Researcher: The target is nucleoid-associated protein A2V71_04020: MFDKAKQLYGLQKKARAIQKELKETEVEAKAANGLVSVVFNGEQHIQEVLIDESLLKPENKRDLEKALQQCVAEAISRVQAIASEKMKAIAGDLNIPGM

The starting antibody Fv is: VH: QVQLVQSGAEVAKPGTSVKLSCKASGYTFGRFYIQWVKQRPGQGLEWIGTIDPGDGDAGYAQKFQGKATLTADKSSKTVYMHLSSLASEDSAVYYCARVRIKRMGVSPYWGQGTSVTVSS VL: DIVMTQSHLSMSTSLGDPVSITCKASQDIGSRLAWYQQKPGQSPRRLIYSASIRDIGVPDRFTGSGAGTDFTFTISSVQAEDLAVYYCQQGLTDALTFGGGTKLEIK

Predicted starting complex, target first:
């Protein structure tokens, strides 16, 4: 009875620590040979968008749109991978089977 | 593509000065800081200072106050480092690197290095 | 300026073995620490930033951990191409100081 309450409290503390760590984590994704980049935090909140001035011309509209789409997709995928790795660590520490 | 191309090797006499260059290309020059790093033969990396090329504001390690001066030329997209009163301990490879301070997630880019030899 | 200390100047290991390199900061820097690799004759390359995040294209065998003042860089299974000097660098302040470096030698 008391052992399960201690386990639940320990899980909640670890979950809060990981959430704080993800909020402070930064991930960059780049496209267009580094001329377009985005930075997300581990909670998938966008932190920064960098677009080189050379792409700020009407003839570059399609290239810029493709680069931004690629950057956002890659950043989200990378953040999800980092979050998954951290969740697996919690599951292992608490001896919880599965992902 | 982001590139930092540094000037060629220098040989100088003690007591003279040298001006090294770091030419940036492939990005908006004033959007990123440039740091300079010293590495003596067989020694580690040593931070010299950092410049904001947008406004020319620069900060230096205490050891390099009065030794190194960083400037930027926006028209040529080039950062310069002037080393004064050269001595044998100034013989080293000097690197420039593009960084974005406060955003560690943003990848740095490094120049190829410039060798300075102070012959006595 | 924040002083970064790597206590070992060199370490020797065998191919396939794990190795860990430590770094201490003179003050609390949170997780704002990078690990650099420099191979002979080359410019430094960043492998890890924010103490534990691998840069794109960095193999999984390179890991980083720690926070505050104590940091560890680990290669889980050393490869021949890992012959290099490894540096920590703090990223808390504009004075981006480096540790003294740790040379990895492969027997």
């Amino acid at each position: 009875m008391f052992d399960k309450a201690k386990q639940l409290y320990g899980l909640q503390k670890k979950a809060r620590a990981i959430q704080k760590e993800l909020k402070e984590t930064e991930v960059e994704a780049k496209a267009a040979n580094g001329l377009v980049s985005v930075v997300f935090n581990g909670e998938q909140h966008i932190q920064e968008v960098l677009i080189d001035e050379s792409l700020l011309k009407p003839e570059n509209k399609r290239d810029l749109e493709k680069a931004l789409q690629q950057c956002v997709a890659e950043a989200i995928s990378r953040v999800q991978a980092i979050a998954s790795e951290k969740m697996k660590a919690i599951a292992g520490d608490l001896n919880i089977p599965g992902m | 593509q982001v590139q930092l191309v540094q000037s060629g090797a220098e040989v100088a006499k003690p007591g003279t000065s040298v001006k090294l260059s770091c030419k940036a290309s492939g990005y908006t020059f004033g959007r990123f800081y440039i740091q300079w790093v010293k590495q003596r033969p067989g020694q580690g990396l040593e931070w010299i200072g950092t410049i904001d090329p947008g406004d020319g504001d620069a900060g230096y390690a205490q050891k390099f106050q009065g030794k190194a001066t960083l400037t930027a030329d926006k028209s040529s997209k080039t950062v310069y480092m002037h080393l004064s009163s050269l001595a044998s301990e100034d013989s080293a490879v000097y690197y420039c690197a593009r960084v974005r301070i406060k955003r560690m997630g943003v990848s740095p880019y490094w120049g190829q290095g410039t060798s300075v030899t102070v012959s006595s | 300026d924040i002083v970064m200390t790597q206590s070992h100047l060199s370490m020797s290991t065998s191919l396939g073995d794990p190795v860990s390199i430590t770094c201490k900061a003179s003050q609390d820097i949170g997780s704002r620490l990078a690990w650099y690799q420099q191979k002979p004759g080359q410019s430094p390359r960043r492998l890890i930033y924010s103490a534990s995040i691998r840069d794109i294209g960095v193999p999984d065998r390179f890991t980083g951990s720690g926070a505050g003042t104590d940091f560890t860089f680990t290669i889980s299974s050393v490869q021949a191409e890992d012959l290099a000097v490894y540096y920590c660098q703090q990223g808390l302040t504009d004075a981006l100081t480096f540790g003294g470096g740790t040379k990895l030698e492969i027997k």

How does it sit?

Modeller: All structures and outcomes here are computed predictions, untested by experiment. Numbering is sequential along each chain, and binder residues are marked heavy or light.

The Fv lies across acidic strands. In CDR-H3, heavy R100 and R103 form salt bridges with target E48 and E26 respectively, while heavy V106 and S107 meet target E28. Heavy F32 rests on target L50, and CDR-L2 reaches the target helix bearing R78, I82 and E85.

Researcher: What happens to affinity with heavy M104→T?

Modeller: Predicted affinity holds steady. This CDR-H3 position goes from grazing target E26 to making a backbone hydrogen bond with it, without evident benefit. The starting design remains the parent, the design each new variant builds on.

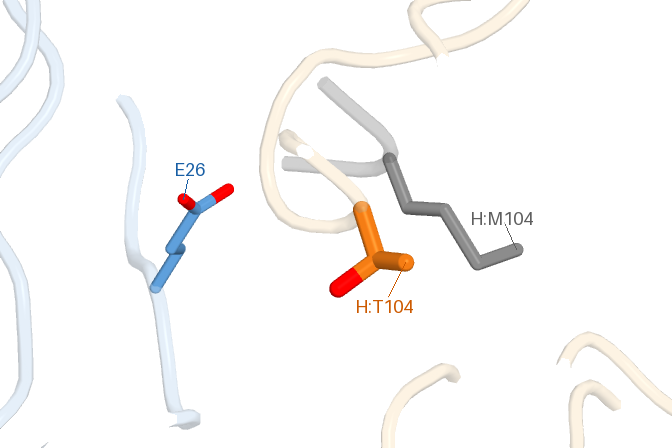
Heavy M104→T beside target E26, with the old side chain gray, the new one orange and target residues blue. Throughout, dashed lines are the polar contacts of just the one model drawn; a bond that most other predictions lack is treated as absent in the text.

Researcher: How would heavy M104→Y affect complex formation?

Modeller: It is predicted to be essentially unaffected. Tyrosine only brushes target E26, as methionine does, so the ring apparently finds nothing more to grip.

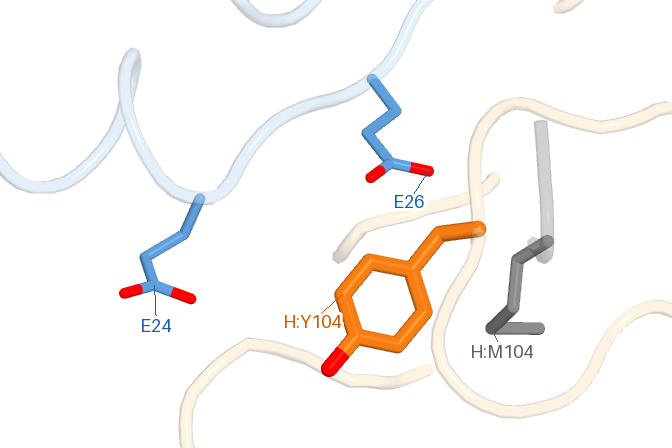
Heavy M104→Y near target E24 and E26.

Researcher: Does heavy Y27→R strengthen or weaken binding?

Modeller: Neither; predicted binding stays about the same. In CDR-H1, a glancing contact with target D52 becomes packing and a backbone hydrogen bond, though no salt bridge appears.

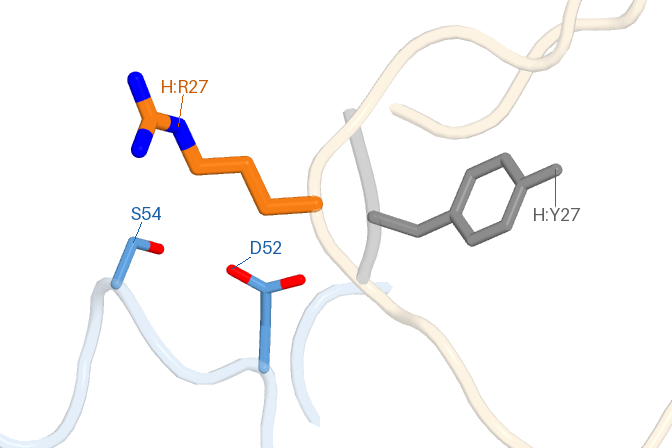
Heavy Y27→R near target D52 and S54.

Researcher: What happens to affinity with heavy G105→R + light Y49→D?

Modeller: Predicted affinity falls sharply. In the parent, heavy G105 skims target E26 and E28, and light Y49, in the framework, hydrogen-bonds to the target E26 backbone. The variant has no reliable pose. Arginine might crowd CDR-H3, or aspartate might be repelled by the acidic surface.

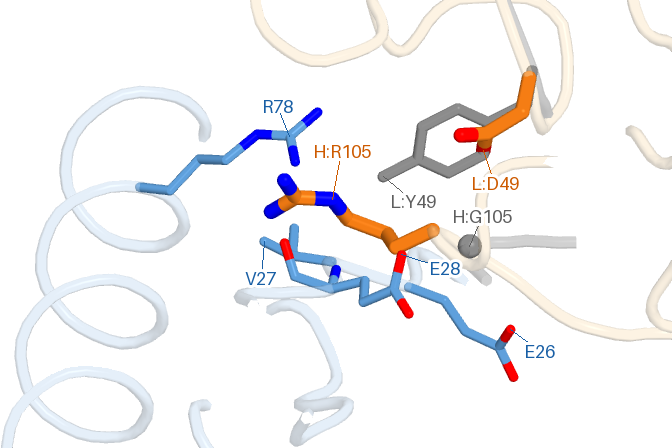
Heavy G105→R + light Y49→D laid onto the parent's pose, with target E26, V27, E28 and R78.

Researcher: What does heavy R100→I + light A95→L do to complex formation?

Modeller: It is predicted to be disfavoured. Isoleucine cannot reproduce the salt bridge from heavy R100 to target E48, while light A95, in CDR-L3, has no stable contact to lose. The missing charge is a plausible cause, but the pose is uncertain and neither swap is isolated.

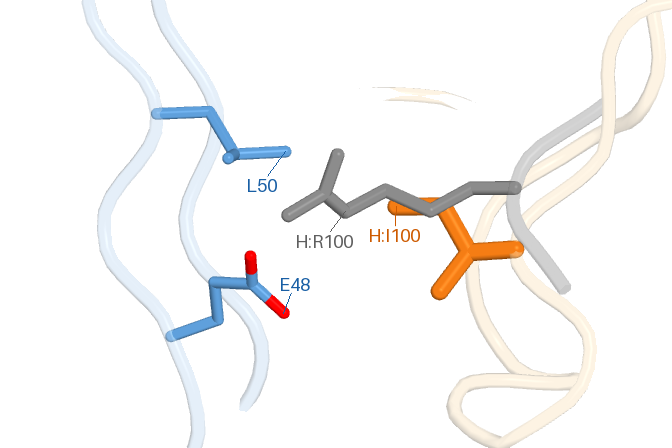
Heavy R100→I near target E48 and L50.

Researcher: Does heavy R100→Y + heavy V106→I strengthen or weaken binding?

Modeller: Predicted binding hardly changes. Tyrosine hydrogen-bonds to target E48 and lies against it and L50. Isoleucine extends the packing from target E28 to V39 and L50. Heavy K102 also picks up a salt bridge to target E48, perhaps compensating for the lost arginine.

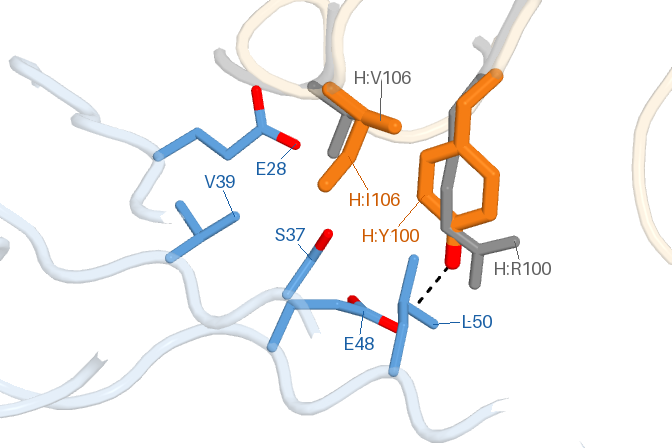
Heavy R100→Y + heavy V106→I with target E28, V39, E48 and L50.

Researcher: How does affinity respond to heavy R31→V?

Modeller: Predicted affinity falls. This CDR-H1 arginine only grazes target L50, and the variant cannot be placed reliably, so contacts do not explain the loss. Longer-range attraction to the acidic surface may matter.

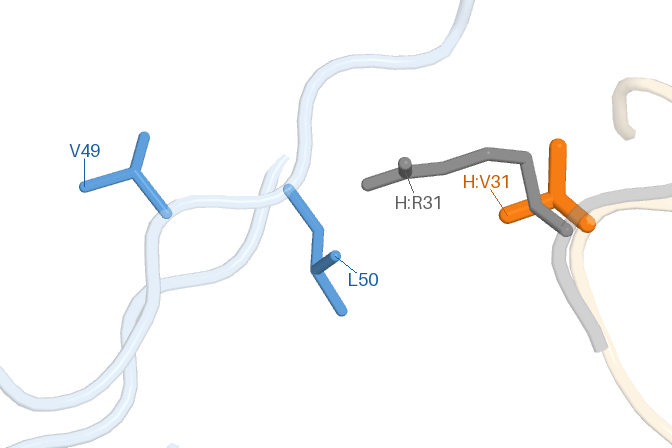
Heavy R31→V near target V49 and L50.

Researcher: What is the outlook for complex formation with heavy F32→Y + heavy V106→P?

Modeller: It is predicted to be favoured, and this variant becomes the parent. The CDR-H1 ring leaves target L50 to lie against E48 and hydrogen-bond to it. Proline meets target E26 and V39 in place of E28, and may stiffen CDR-H3.

The pose shifts: heavy R100 switches its salt bridge from target E48 to E26, heavy R31 pairs with target E48, and light R32 with target E24. Either swap, or both, could be responsible.

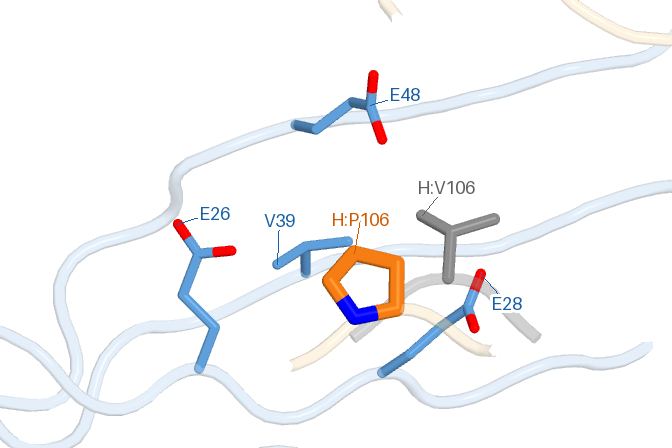
Heavy V106→P with target E26, E28, V39 and E48.

Researcher: Is binding stronger or weaker with heavy Y32→L + heavy R100→A + light Y49→G?

Modeller: It is predicted to be much weaker. These swaps remove, respectively, the groups that bond to target E48, the E26 carboxylate and the E26 backbone. No dependable pose emerges, plausibly because so much polar anchoring goes at once.

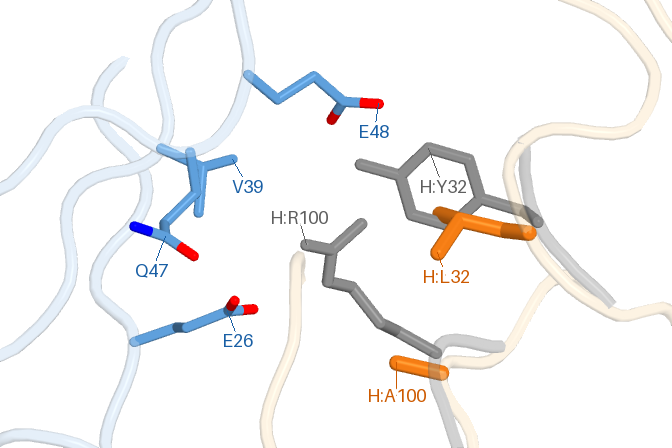
Heavy Y32→L + heavy R100→A laid onto the parent's pose, with target E26, V39, Q47 and E48.

Researcher: What happens to affinity with light G30→R?

Modeller: Predicted affinity rises, and the swap is carried forward. Glycine makes no lasting contact from CDR-L1, whereas arginine reaches target E24, on a helix, to form a salt bridge. That attraction seems to outweigh the like charge of nearby target K20.

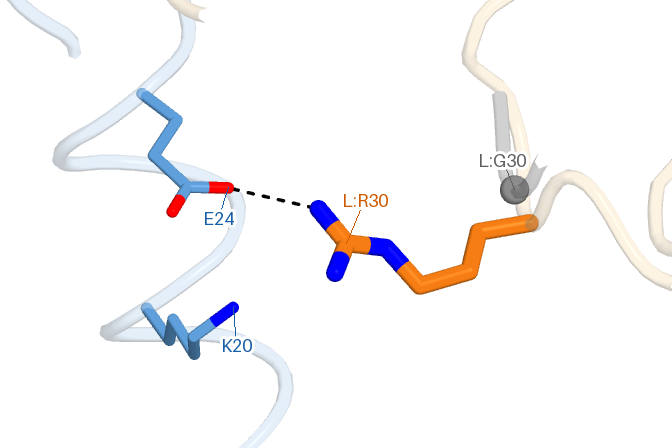
Light G30→R with target K20 and E24.

Researcher: How would heavy R31→Q + heavy G105→I + light R32→H affect complex formation?

Modeller: It is predicted to be strongly disfavoured. Glutamine loses the salt bridge to target E48 and a hydrogen bond to the Q47 backbone, and histidine loses the bridge to target E24. Isoleucine presses on target E26, but the pose shifts. Heavy M104 gives up its backbone hydrogen bond with target E26, and heavy P106 leaves target E26 and V39. Lost charge and added bulk may both contribute.

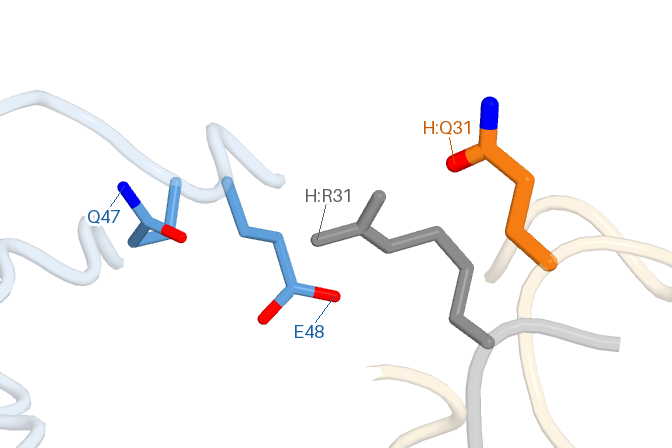
Heavy R31→Q near target Q47 and E48.

Researcher: Does heavy Y32→M + heavy M104→Y + heavy P106→T strengthen or weaken binding?

Modeller: It is predicted to weaken it greatly. Methionine loses the hydrogen bond to target E48, the new tyrosine loses the backbone pairing with target E26, and threonine lies against target E28 and V39 rather than E26 and V39. Heavy M104→Y is neutral in the starting design, so the other swaps or the changed parent probably matter.

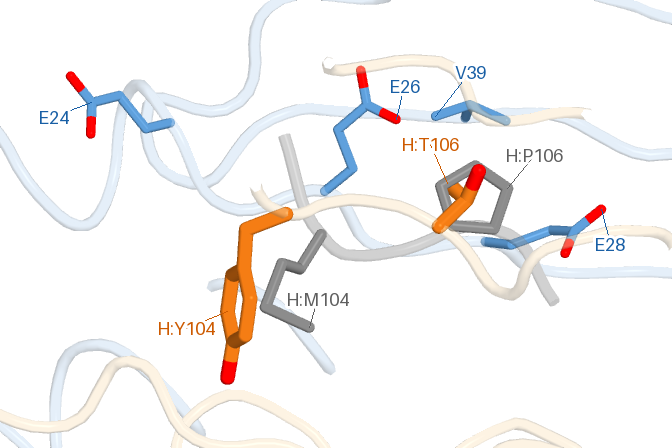
Heavy M104→Y + heavy P106→T with target E24, E26, E28 and V39.

Researcher: Where does affinity go with heavy G26→S + heavy G105→L?

Modeller: Predicted affinity falls. The CDR-H1 serine merely trades a faint contact with target L50 for one with D52. Leucine covers target E26, V27, E28 and V39, but the pose moves and heavy Y32 loses target E48. The extra packing may come at the expense of the surrounding fit.

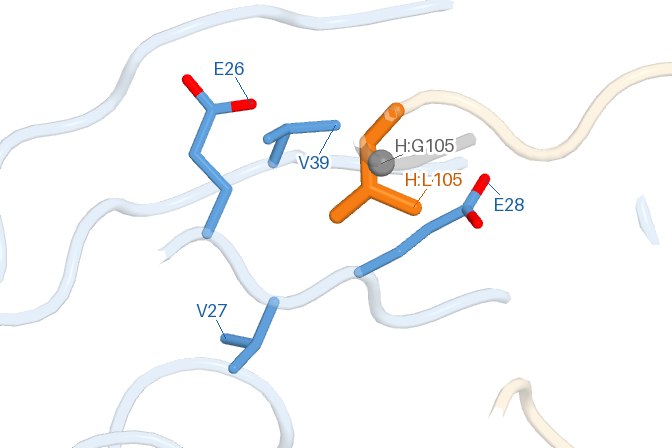
Heavy G105→L with target E26, V27, E28 and V39, the parent laid onto the new pose.

Researcher: What does heavy Y32→R + heavy Y109→W + light R32→P do to complex formation?

Modeller: It is predicted to be favoured, making this the parent. Heavy R32 replaces tyrosine's hydrogen bond to target E48 with a salt bridge, while heavy R100 regains its own bridge there and rests on target V39. These gains may outweigh the losses: tryptophan drops the hydrogen bond to target K30, and proline drops the bridge to target E24. No swap can be credited separately.

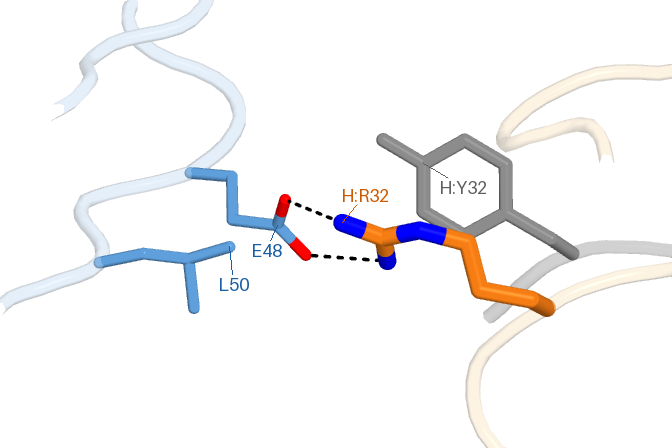
Heavy Y32→R with target E48 and L50.

Researcher: Is binding stronger or weaker with heavy R103→T?

Modeller: It is predicted to be far weaker. The contacts explain this poorly: the arginine has no stable target partner in this parent, while threonine touches and hydrogen-bonds to target E26. Heavy P106 does lose its packing there, so loop shape or overall charge may be involved.

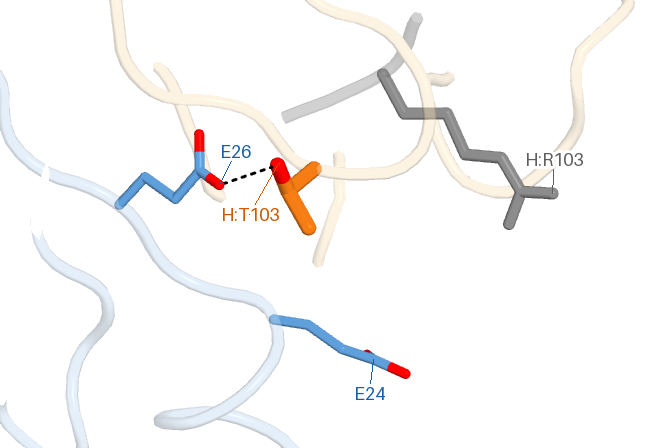
Heavy R103→T with target E24 and E26, the parent laid onto the new pose.

Researcher: What happens to affinity with heavy I101→V + light I56→M?

Modeller: Predicted affinity falls. The smaller valine still meets target E26, while methionine in CDR-L2 keeps target K30 but exchanges E28 for A29. Either isoleucine may fit more snugly, though such modest changes leave the cause unclear.

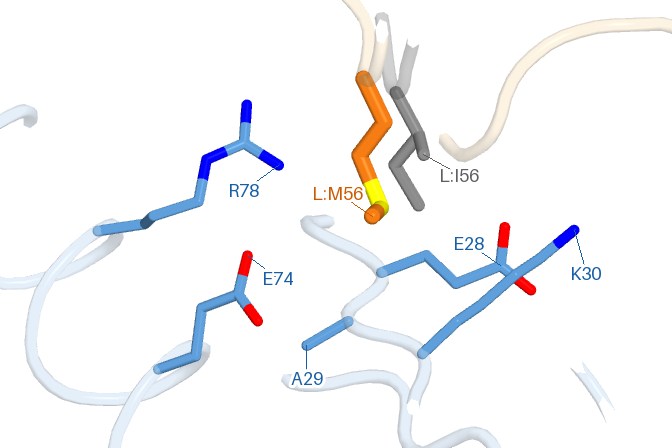
Light I56→M with target E28, A29, K30, E74 and R78.

Researcher: Which design comes out best overall?

Modeller: The one carrying heavy F32→R + heavy V106→P + heavy Y109→W + light G30→R + light R32→P. It has a confidently modelled interface and is predicted to bind far better than the start: VH: QVQLVQSGAEVAKPGTSVKLSCKASGYTFGRRYIQWVKQRPGQGLEWIGTIDPGDGDAGYAQKFQGKATLTADKSSKTVYMHLSSLASEDSAVYYCARVRIKRMGPSPWWGQGTSVTVSS VL: DIVMTQSHLSMSTSLGDPVSITCKASQDIRSPLAWYQQKPGQSPRRLIYSASIRDIGVPDRFTGSGAGTDFTFTISSVQAEDLAVYYCQQGLTDALTFGGGTKLEIK

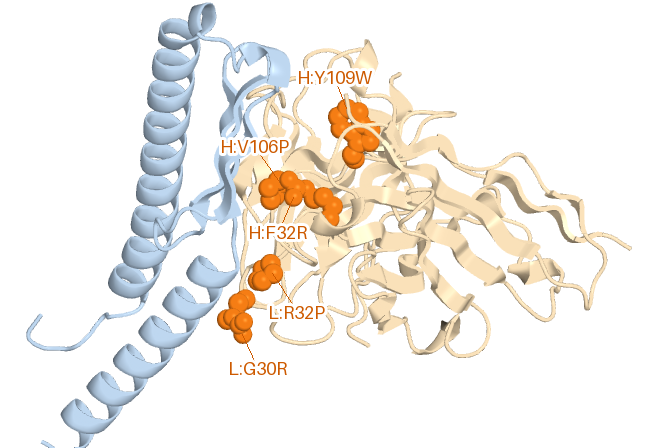
The final complex, target pale blue and binder pale orange, with side chains that differ from the start as orange spheres.

Researcher: What does this target want from a binder?

Modeller: The predictions favour arginines facing its glutamates: heavy R31, R32 and R100 around target E48, heavy R100 also at target E26, and light R30 at the helix, where it ends up paired with target E21. They also favour keeping heavy R103 despite its lack of a stable contact.

Around target E26, E28 and V39, the preferred design has compact nonpolar packing from heavy I101, heavy P106 and light I56. The heavy M104 backbone and light Y49 hydrogen-bond to the target E26 backbone.

The predictions discourage removing positive charge without compensating contacts. They also argue against enlarging heavy G105 or replacing light Y49, though that evidence comes only from combined swaps.